Designing a nanobody against a phage portal protein

How can one binder satisfy a surface that is both oily and charged? This site on a phage portal protein mixes aromatic rings, which favor burial, with acidic and basic side chains, which need water or polar partners. All structures and binding changes here are computed predictions, not observations.

Target sequence: MDRVMLLEELKAVTEDAVKDLIMPVKIQSESEEQQYRAAEVYLMRLPDGSAAKKKAPYIIHQAITSKDTQPSGELEAGVAVVRSIFAVYNDDEQEGGLMLLNLMERLRIRLLREVVIGRRFQLDLEAGLETFIYPDDTAPYYAGEMTTTWRVPGVEREVRQWL

Starting nanobody: EVQLVESGGGLVQAGGFLRLSCELRGSPFGVPPMAWFRQAPGKEREFVAGMGREAKYAEFVKGRFTISRDNAKSTVYLQMSSLKPEDTAIYFCARPIFLSGIRDPNAVEYWGRGTQVTVSS

In silico complex, binder last:
């Protein structure tokens, strides 16, 4: 269950890193008061599977697999890849994109500062930490993604692979 | 669940035109990084064009193809012109794992089912 443990640790680190960034929530009716909150952090998918935009602000961490990687046991082989999707709502077009960038940067800076989370999951800086902001013609919603690669330091496993 | 749905393939004469479409279903906002690959019979899949922050093309394209996106429709297009018989292949839409690996068929998270393009002489 190392992949599940990675996601749980990443959720905790993410929540701590972004807790002070309070962002607007789209009101659903004129009778609702405007609400603000920190981004909610989800693993793998949003709850209920319905209109994703209504759940902004949020961050989703997804463990990803390709046909050309080992589909299971990536952390047993010492590697896992996570895609983090960020979504925010802001009806101010001057601030919407900056708010998304600020949210993404808070996590990016936190991960680059810590490098190791959960006392054993190490961010692989050589494989890269990549960010991509989706084109912004979907205002007042703004979204982007971050891709991170994680290793479990295991000298014996790495030496065996190379020997 | 995310799905890639290609359309627009078919049979065309040399020198002709086609526009391939790839709709990304189940993705929340806009169009993430996407790429087109192709595979001729008996050959490996090869990169054709990619759209991340900017468009990238394989050398053999030489200005004949244009990749574009429509974020409102969550769709990526490959406009193909001046088609040659050697462009005959199954064309696949792909979601890469990394921006830096957008050209790498071995670093693809999702493949579409592909759409056949046949260019007759």
């Amino acid at each position: 269950m190392d992949r599940v443990m990675l996601l749980e640790e990443l959720k905790a680190v993410t929540e701590d890193a972004v807790k002070d960034l309070i962002m607007p929530v789209k009101i659903q009716s004129e009778s609702e008061e405007q609400q603000y909150r920190a981004a909610e952090v989800y693993l793998m998918r949003l709850p209920d599977g319905s209109a994703a935009k209504k759940k902004a602000p949020y961050i989703i961490h997804q463990a990803i697999t390709s046909k050309d990687t080992q589909p299971s046991g990536e952390l047993e082989a010492g590697v896992a890849v996570v895609r983090s999707i960020f979504a925010v709502y802001n009806d101010d077009e001057q601030e919407g994109g900056l708010m998304l960038l600020n949210l993404m940067e808070r996590l990016r800076i936190r991960l680059l500062r810590e490098v190791v989370i959960g006392r054993r999951f190490q961010l692989d800086l050589e494989a890269g930490l990549e960010t991509f902001i989706y084109p912004d013609d979907t205002a007042p919603y703004y979204a982007g993604e971050m891709t991170t690669t994680w290793r479990v330091p295991g000298v014996e496993r790495e030496v065996r692979q190379w020997l | 669940e995310v799905q890639l749905v290609e359309s627009g393939g078919g049979l065309v004469q040399a020198g002709g035109f086609l526009r391939l479409s790839c709709e990304l279903r189940g993705s929340p906002f806009g169009v993430p990084p996407m790429a087109w690959f192709r595979q001729a019979p008996g050959k490996e899949r090869e990169f054709v064009a990619g759209m991340g922050r900017e468009a990238k093309y394989a050398e053999f394209v030489k200005g004949r193809f244009t990749i574009s996106r429509d974020n409102a429709k969550s769709t990526v297009y490959l406009q193909m012109s001046s088609l040659k018989p050697e462009d005959t292949a199954i064309y696949f839409c792909a979601r890469p794992i990394f921006l830096s690996g957008i050209r790498d068929p071995n670093a693809v998270e999702y493949w579409g089912r592909g759409t056949q393009v046949t260019v007759s002489s």

Numbering is sequential along each chain. Each candidate edits the binder's baseline, the best design so far.

(1) Problem: Is G52→R + N106→V better, worse or a tie? Solution: Far worse, by prediction. Binder G52 in CDR2 grazes target F132, while N106 in CDR3 has no steady partner. The candidate finds no reliable pose; perhaps arginine cannot fit where glycine sits.

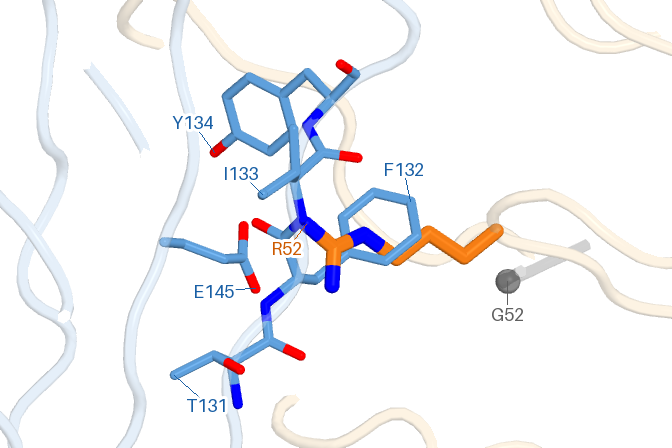
G52→R on the baseline pose, old residue gray and new orange, with target T131, F132 and Y134 in blue. Only one of the repeated predictions is pictured each time, with dashes for its possible hydrogen bonds; the discussion ignores those that don't recur across predictions.

(2) Problem: Is P28→F + F98→R an upgrade? Solution: More of a predicted sidegrade, so the baseline stays. CDR1 position 28 loses its faint contacts. In CDR3, arginine gives up target V81 but still lies against E130 and T147, adding hydrogen bonds to T149 and the A127 backbone. Polar gains may offset lost hydrophobic packing.

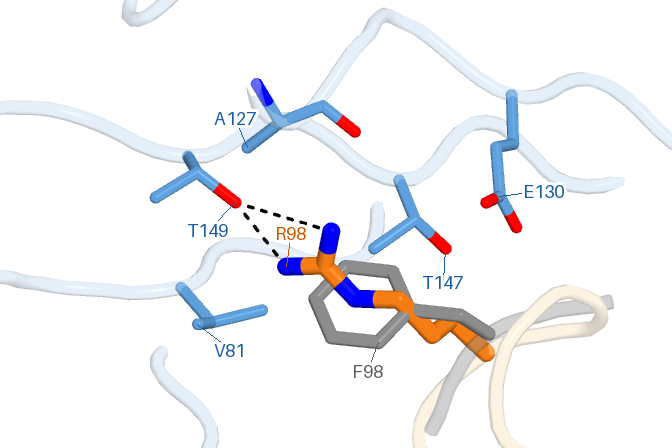
F98→R with target V81, A127, E130, T147 and T149.

(3) Problem: How would a binder carrying P28→A + R95→K fare? Solution: Worse than the baseline, we expect. Binder A28 brushes only target A52. In CDR3, lysine preserves the salt bridge to target E145 but loses packing against R83. Arginine's flat end may suit that spot better, though neither edit is tested alone.

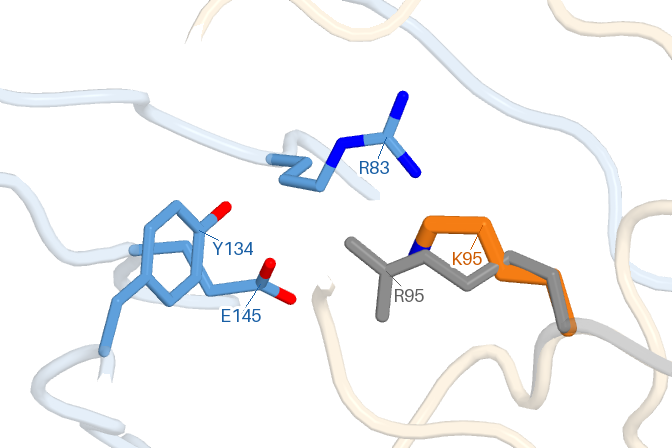
R95→K with target R83, Y134 and E145.

(4) Problem: Is binding worse or better with P96→Y + V108→N? Solution: Predicted binding is far worse. In the baseline's CDR3, the P96 backbone hydrogen-bonds to target R83, and V108 skims target S66. No dependable pose emerges, possibly because the loop needs proline's rigidity.

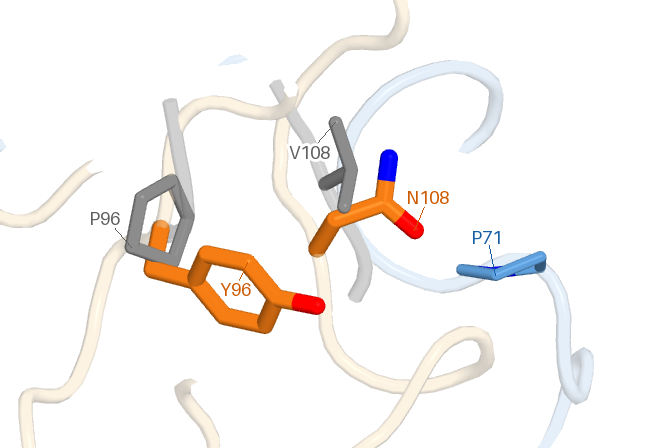
P96→Y + V108→N with target P71.

(5) Problem: Should we welcome F29→D + R95→E, or worry? Solution: Worry, as binding is predicted to worsen greatly. Binder F29 in CDR1 nestles among target K53, Y58, A87, Y141 and A143, while binder R95 pairs with target E145. The new pose is uncertain, but burying one acid and facing another toward glutamate would plausibly be costly.

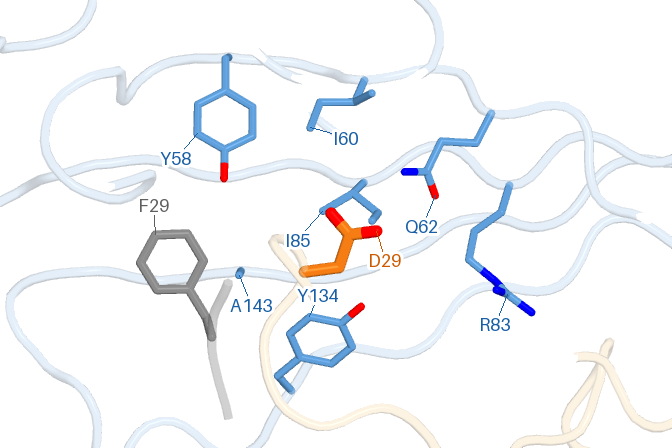
F29→D on the baseline pose, with target Y58, Y134 and A143.

(6) Problem: Does P96→G + L99→I rate better, worse or a tie? Solution: Far worse, as modelled. Binder I99 keeps the backbone hydrogen bond to target E130 and adds packing on F132, but binder G96 loses the bond to target R83. CDR1 also loses packing on target Y141 and Y134, suggesting that a looser CDR3 disturbs its neighbor.

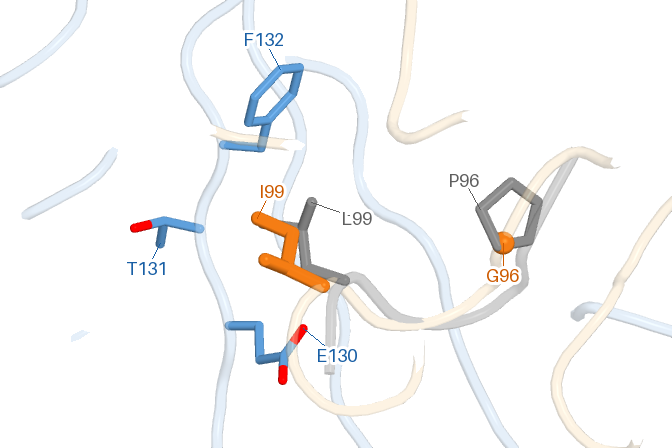
P96→G + L99→I with target E130, T131 and F132.

(7) Problem: Is F29→E + L99→F an upgrade? Solution: No, a large predicted downgrade, with no trustworthy pose. Binder L99 bonds to target E130 through its backbone, which phenylalanine could also do. Putting charge into binder F29's hydrophobic niche is the likelier culprit, though added bulk may contribute.

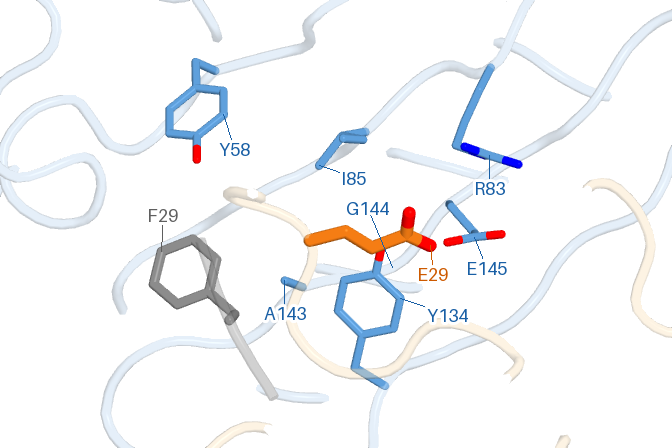
F29→E on the baseline pose, with target Y58, Y134 and A143.

(8) Problem: How would G101→R + N106→D fare against the baseline? Solution: Better, by prediction, and both edits carry forward. Neither CDR3 position holds a steady target contact before or after gaining its charge, so the contacts do not explain the improvement.

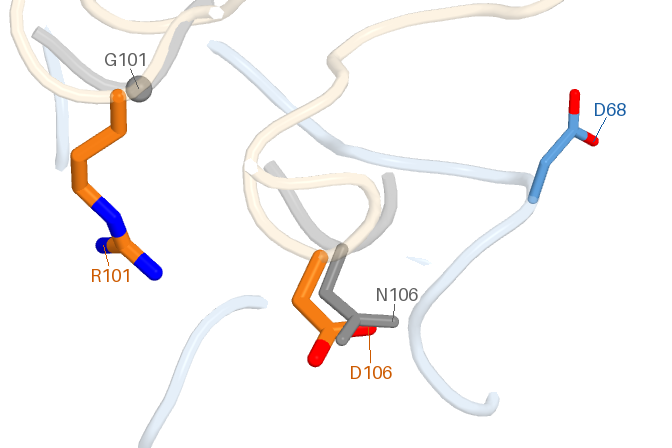
G101→R + N106→D with target D68.

(9) Problem: Is binding worse or better with R95→Y + F98→I? Solution: Computed binding is far worse. Tyrosine rests against target R83 but trades the E145 salt bridge for a hydrogen bond. Isoleucine retains target T147 while losing V81 and E130. Weaker charge pairing and reduced packing may both count.

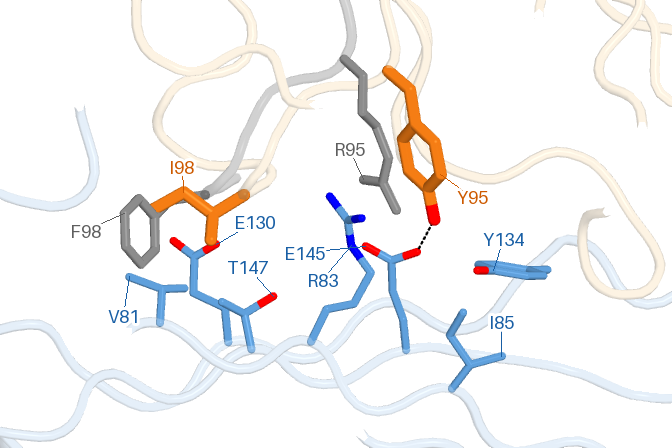
R95→Y + F98→I with target V81, R83, E145 and T147.

(10) Problem: Should we welcome V31→P + I97→V, or worry? Solution: Welcome it: predicted binding improves, and this becomes the baseline. In CDR1, P31 adds target Y134 to light contacts with F132 and P135; in CDR3, V97 still meets target I64. Elsewhere, binder R101 and D106 now form salt bridges with target D68 and K67 respectively, although binder D104 nears the like-charged D68. The edits may help the loops settle into these pairings.

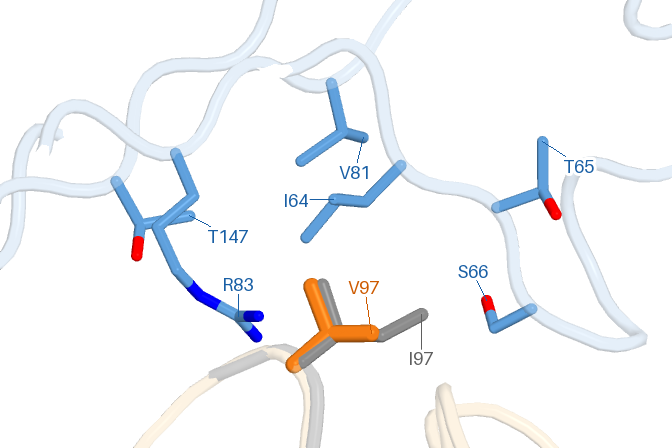
I97→V with target I64, S66 and R83.

(11) Problem: Is P33→S + P96→M better, worse or a tie? Solution: Far worse, by prediction. Serine in CDR1 gives up proline's packing against target F132, while binder position 96 only grazes target R83 either way. Removing two prolines may also loosen the loops.

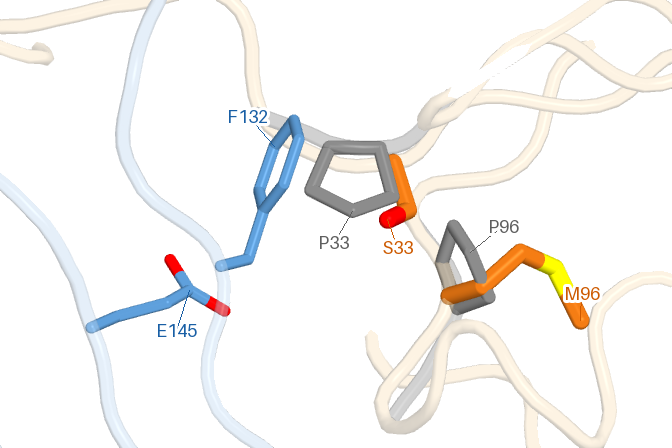
P33→S + P96→M with target F132 and E145.

(12) Problem: Is P31→D + P33→R an upgrade? Solution: No, a steep predicted downgrade. Aspartate presses against target F132 and Y134; arginine keeps F132 and gains a salt bridge to E145. Yet binder R95 loses packing on target R83, as does framework N71 on target D137. The new contacts may come at the expense of proline-supported shape.

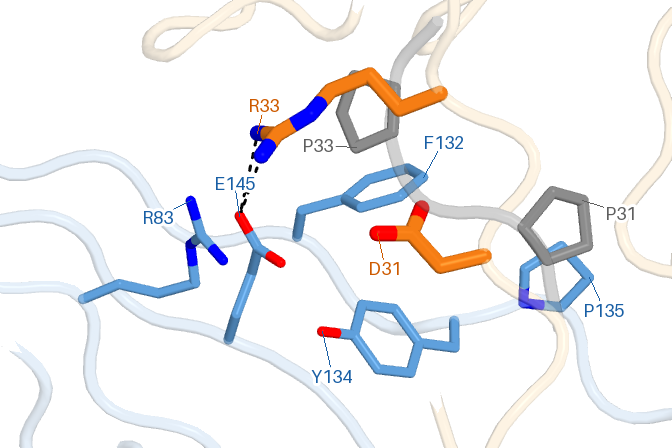
P31→D + P33→R with target F132, Y134 and E145.

(13) Problem: How would a binder carrying F29→Y + D106→W fare? Solution: Worse than the baseline, as modelled. Binder F29 now sits against target K53, A87, Y134 and A143, whereas tyrosine makes only glancing contacts. Tryptophan forfeits aspartate's salt bridge to target K67 and backbone hydrogen bonds with S66, K67 and D68. The pose shifts and binder R101 loses its salt bridge; either larger side chain could be responsible.

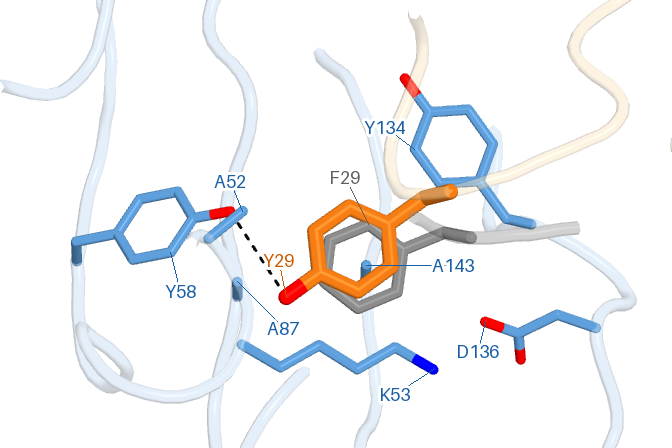
F29→Y with target K53, Y58, A87, Y134 and A143.

(14) Problem: Is binding worse or better with G30→F + F98→I? Solution: Predicted binding is far worse. Where glycine only skims the target, the new CDR1 ring covers Y134, T138, Y141, Y142 and A143, and CDR3 gains backbone bonds to target R83. However, binder F29 loses target A87, Y134 and A143, and binder I98 misses target V81. The adjacent rings may compete for one niche.

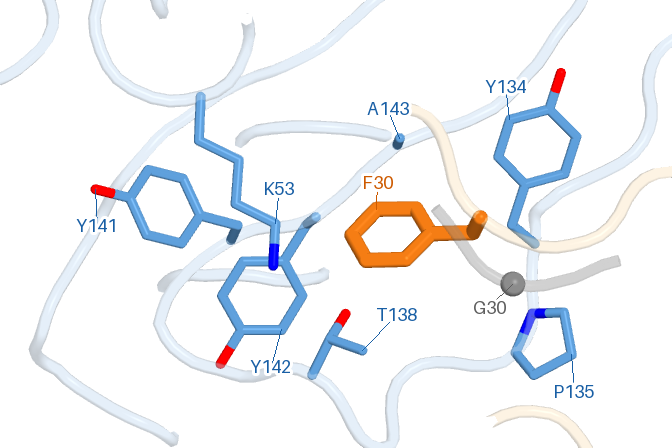
G30→F with target Y134, T138, Y141, Y142 and A143.

(15) Problem: Should we welcome F29→V + S100→P, or worry? Solution: Worry, as predicted binding falls sharply, with no convincing pose. Valine probably underfills phenylalanine's niche. Binder S100 in CDR3 bonds to target E130 through backbone and side chain, and proline has neither an amide hydrogen nor a hydroxyl to offer.

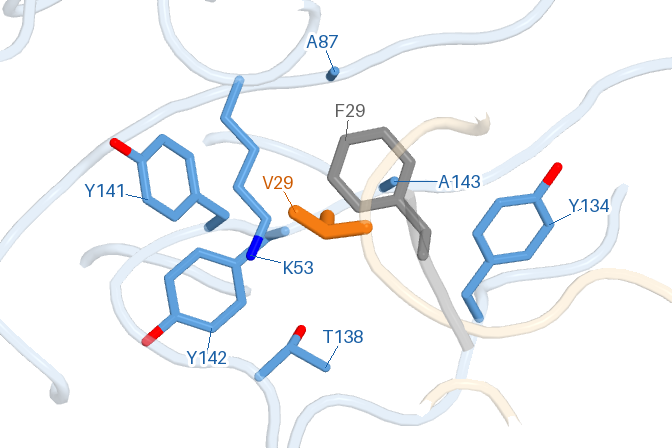
F29→V on the baseline pose, with target K53, A87, Y134 and A143.

The best design is candidate 10, carrying V31→P + I97→V + G101→R + N106→D, and it is predicted to bind far better than the start.

Final sequence: EVQLVESGGGLVQAGGFLRLSCELRGSPFGPPPMAWFRQAPGKEREFVAGMGREAKYAEFVKGRFTISRDNAKSTVYLQMSSLKPEDTAIYFCARPVFLSRIRDPDAVEYWGRGTQVTVSS

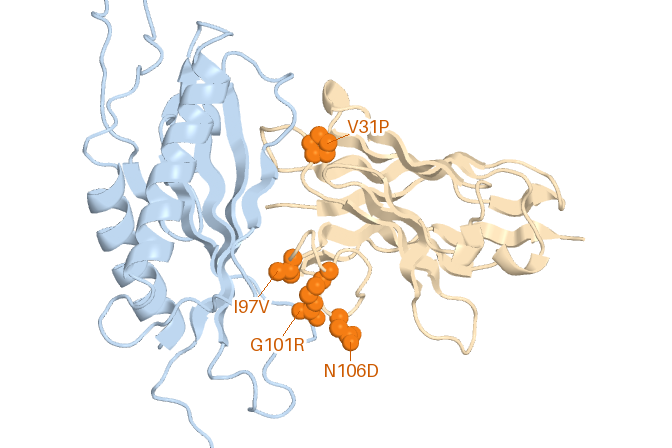
The final complex, target pale blue and binder pale orange, with side chains changed from the start as orange spheres.

What, then, does this target want? The predictions favor hydrophobic packing from binder F29 against target A87, Y134 and A143, from binder P33 against target F132, and from binder V97 against target I64. Binder F98 suits target V81 and T147, though arginine appears tolerable there.

Around these, they favor matched polar partners: binder R95, R101, D106 and E109 form salt bridges with target E145, D68, K67 and R83 respectively, while binder L99 and S100 hydrogen-bond to target E130.

Because the edits come in pairs, individual blame remains an inference. Still, the predictions discourage replacing binder F29, R95, P33 or P96, or adding bulk at G30 or G52, even when a replacement brings new contacts.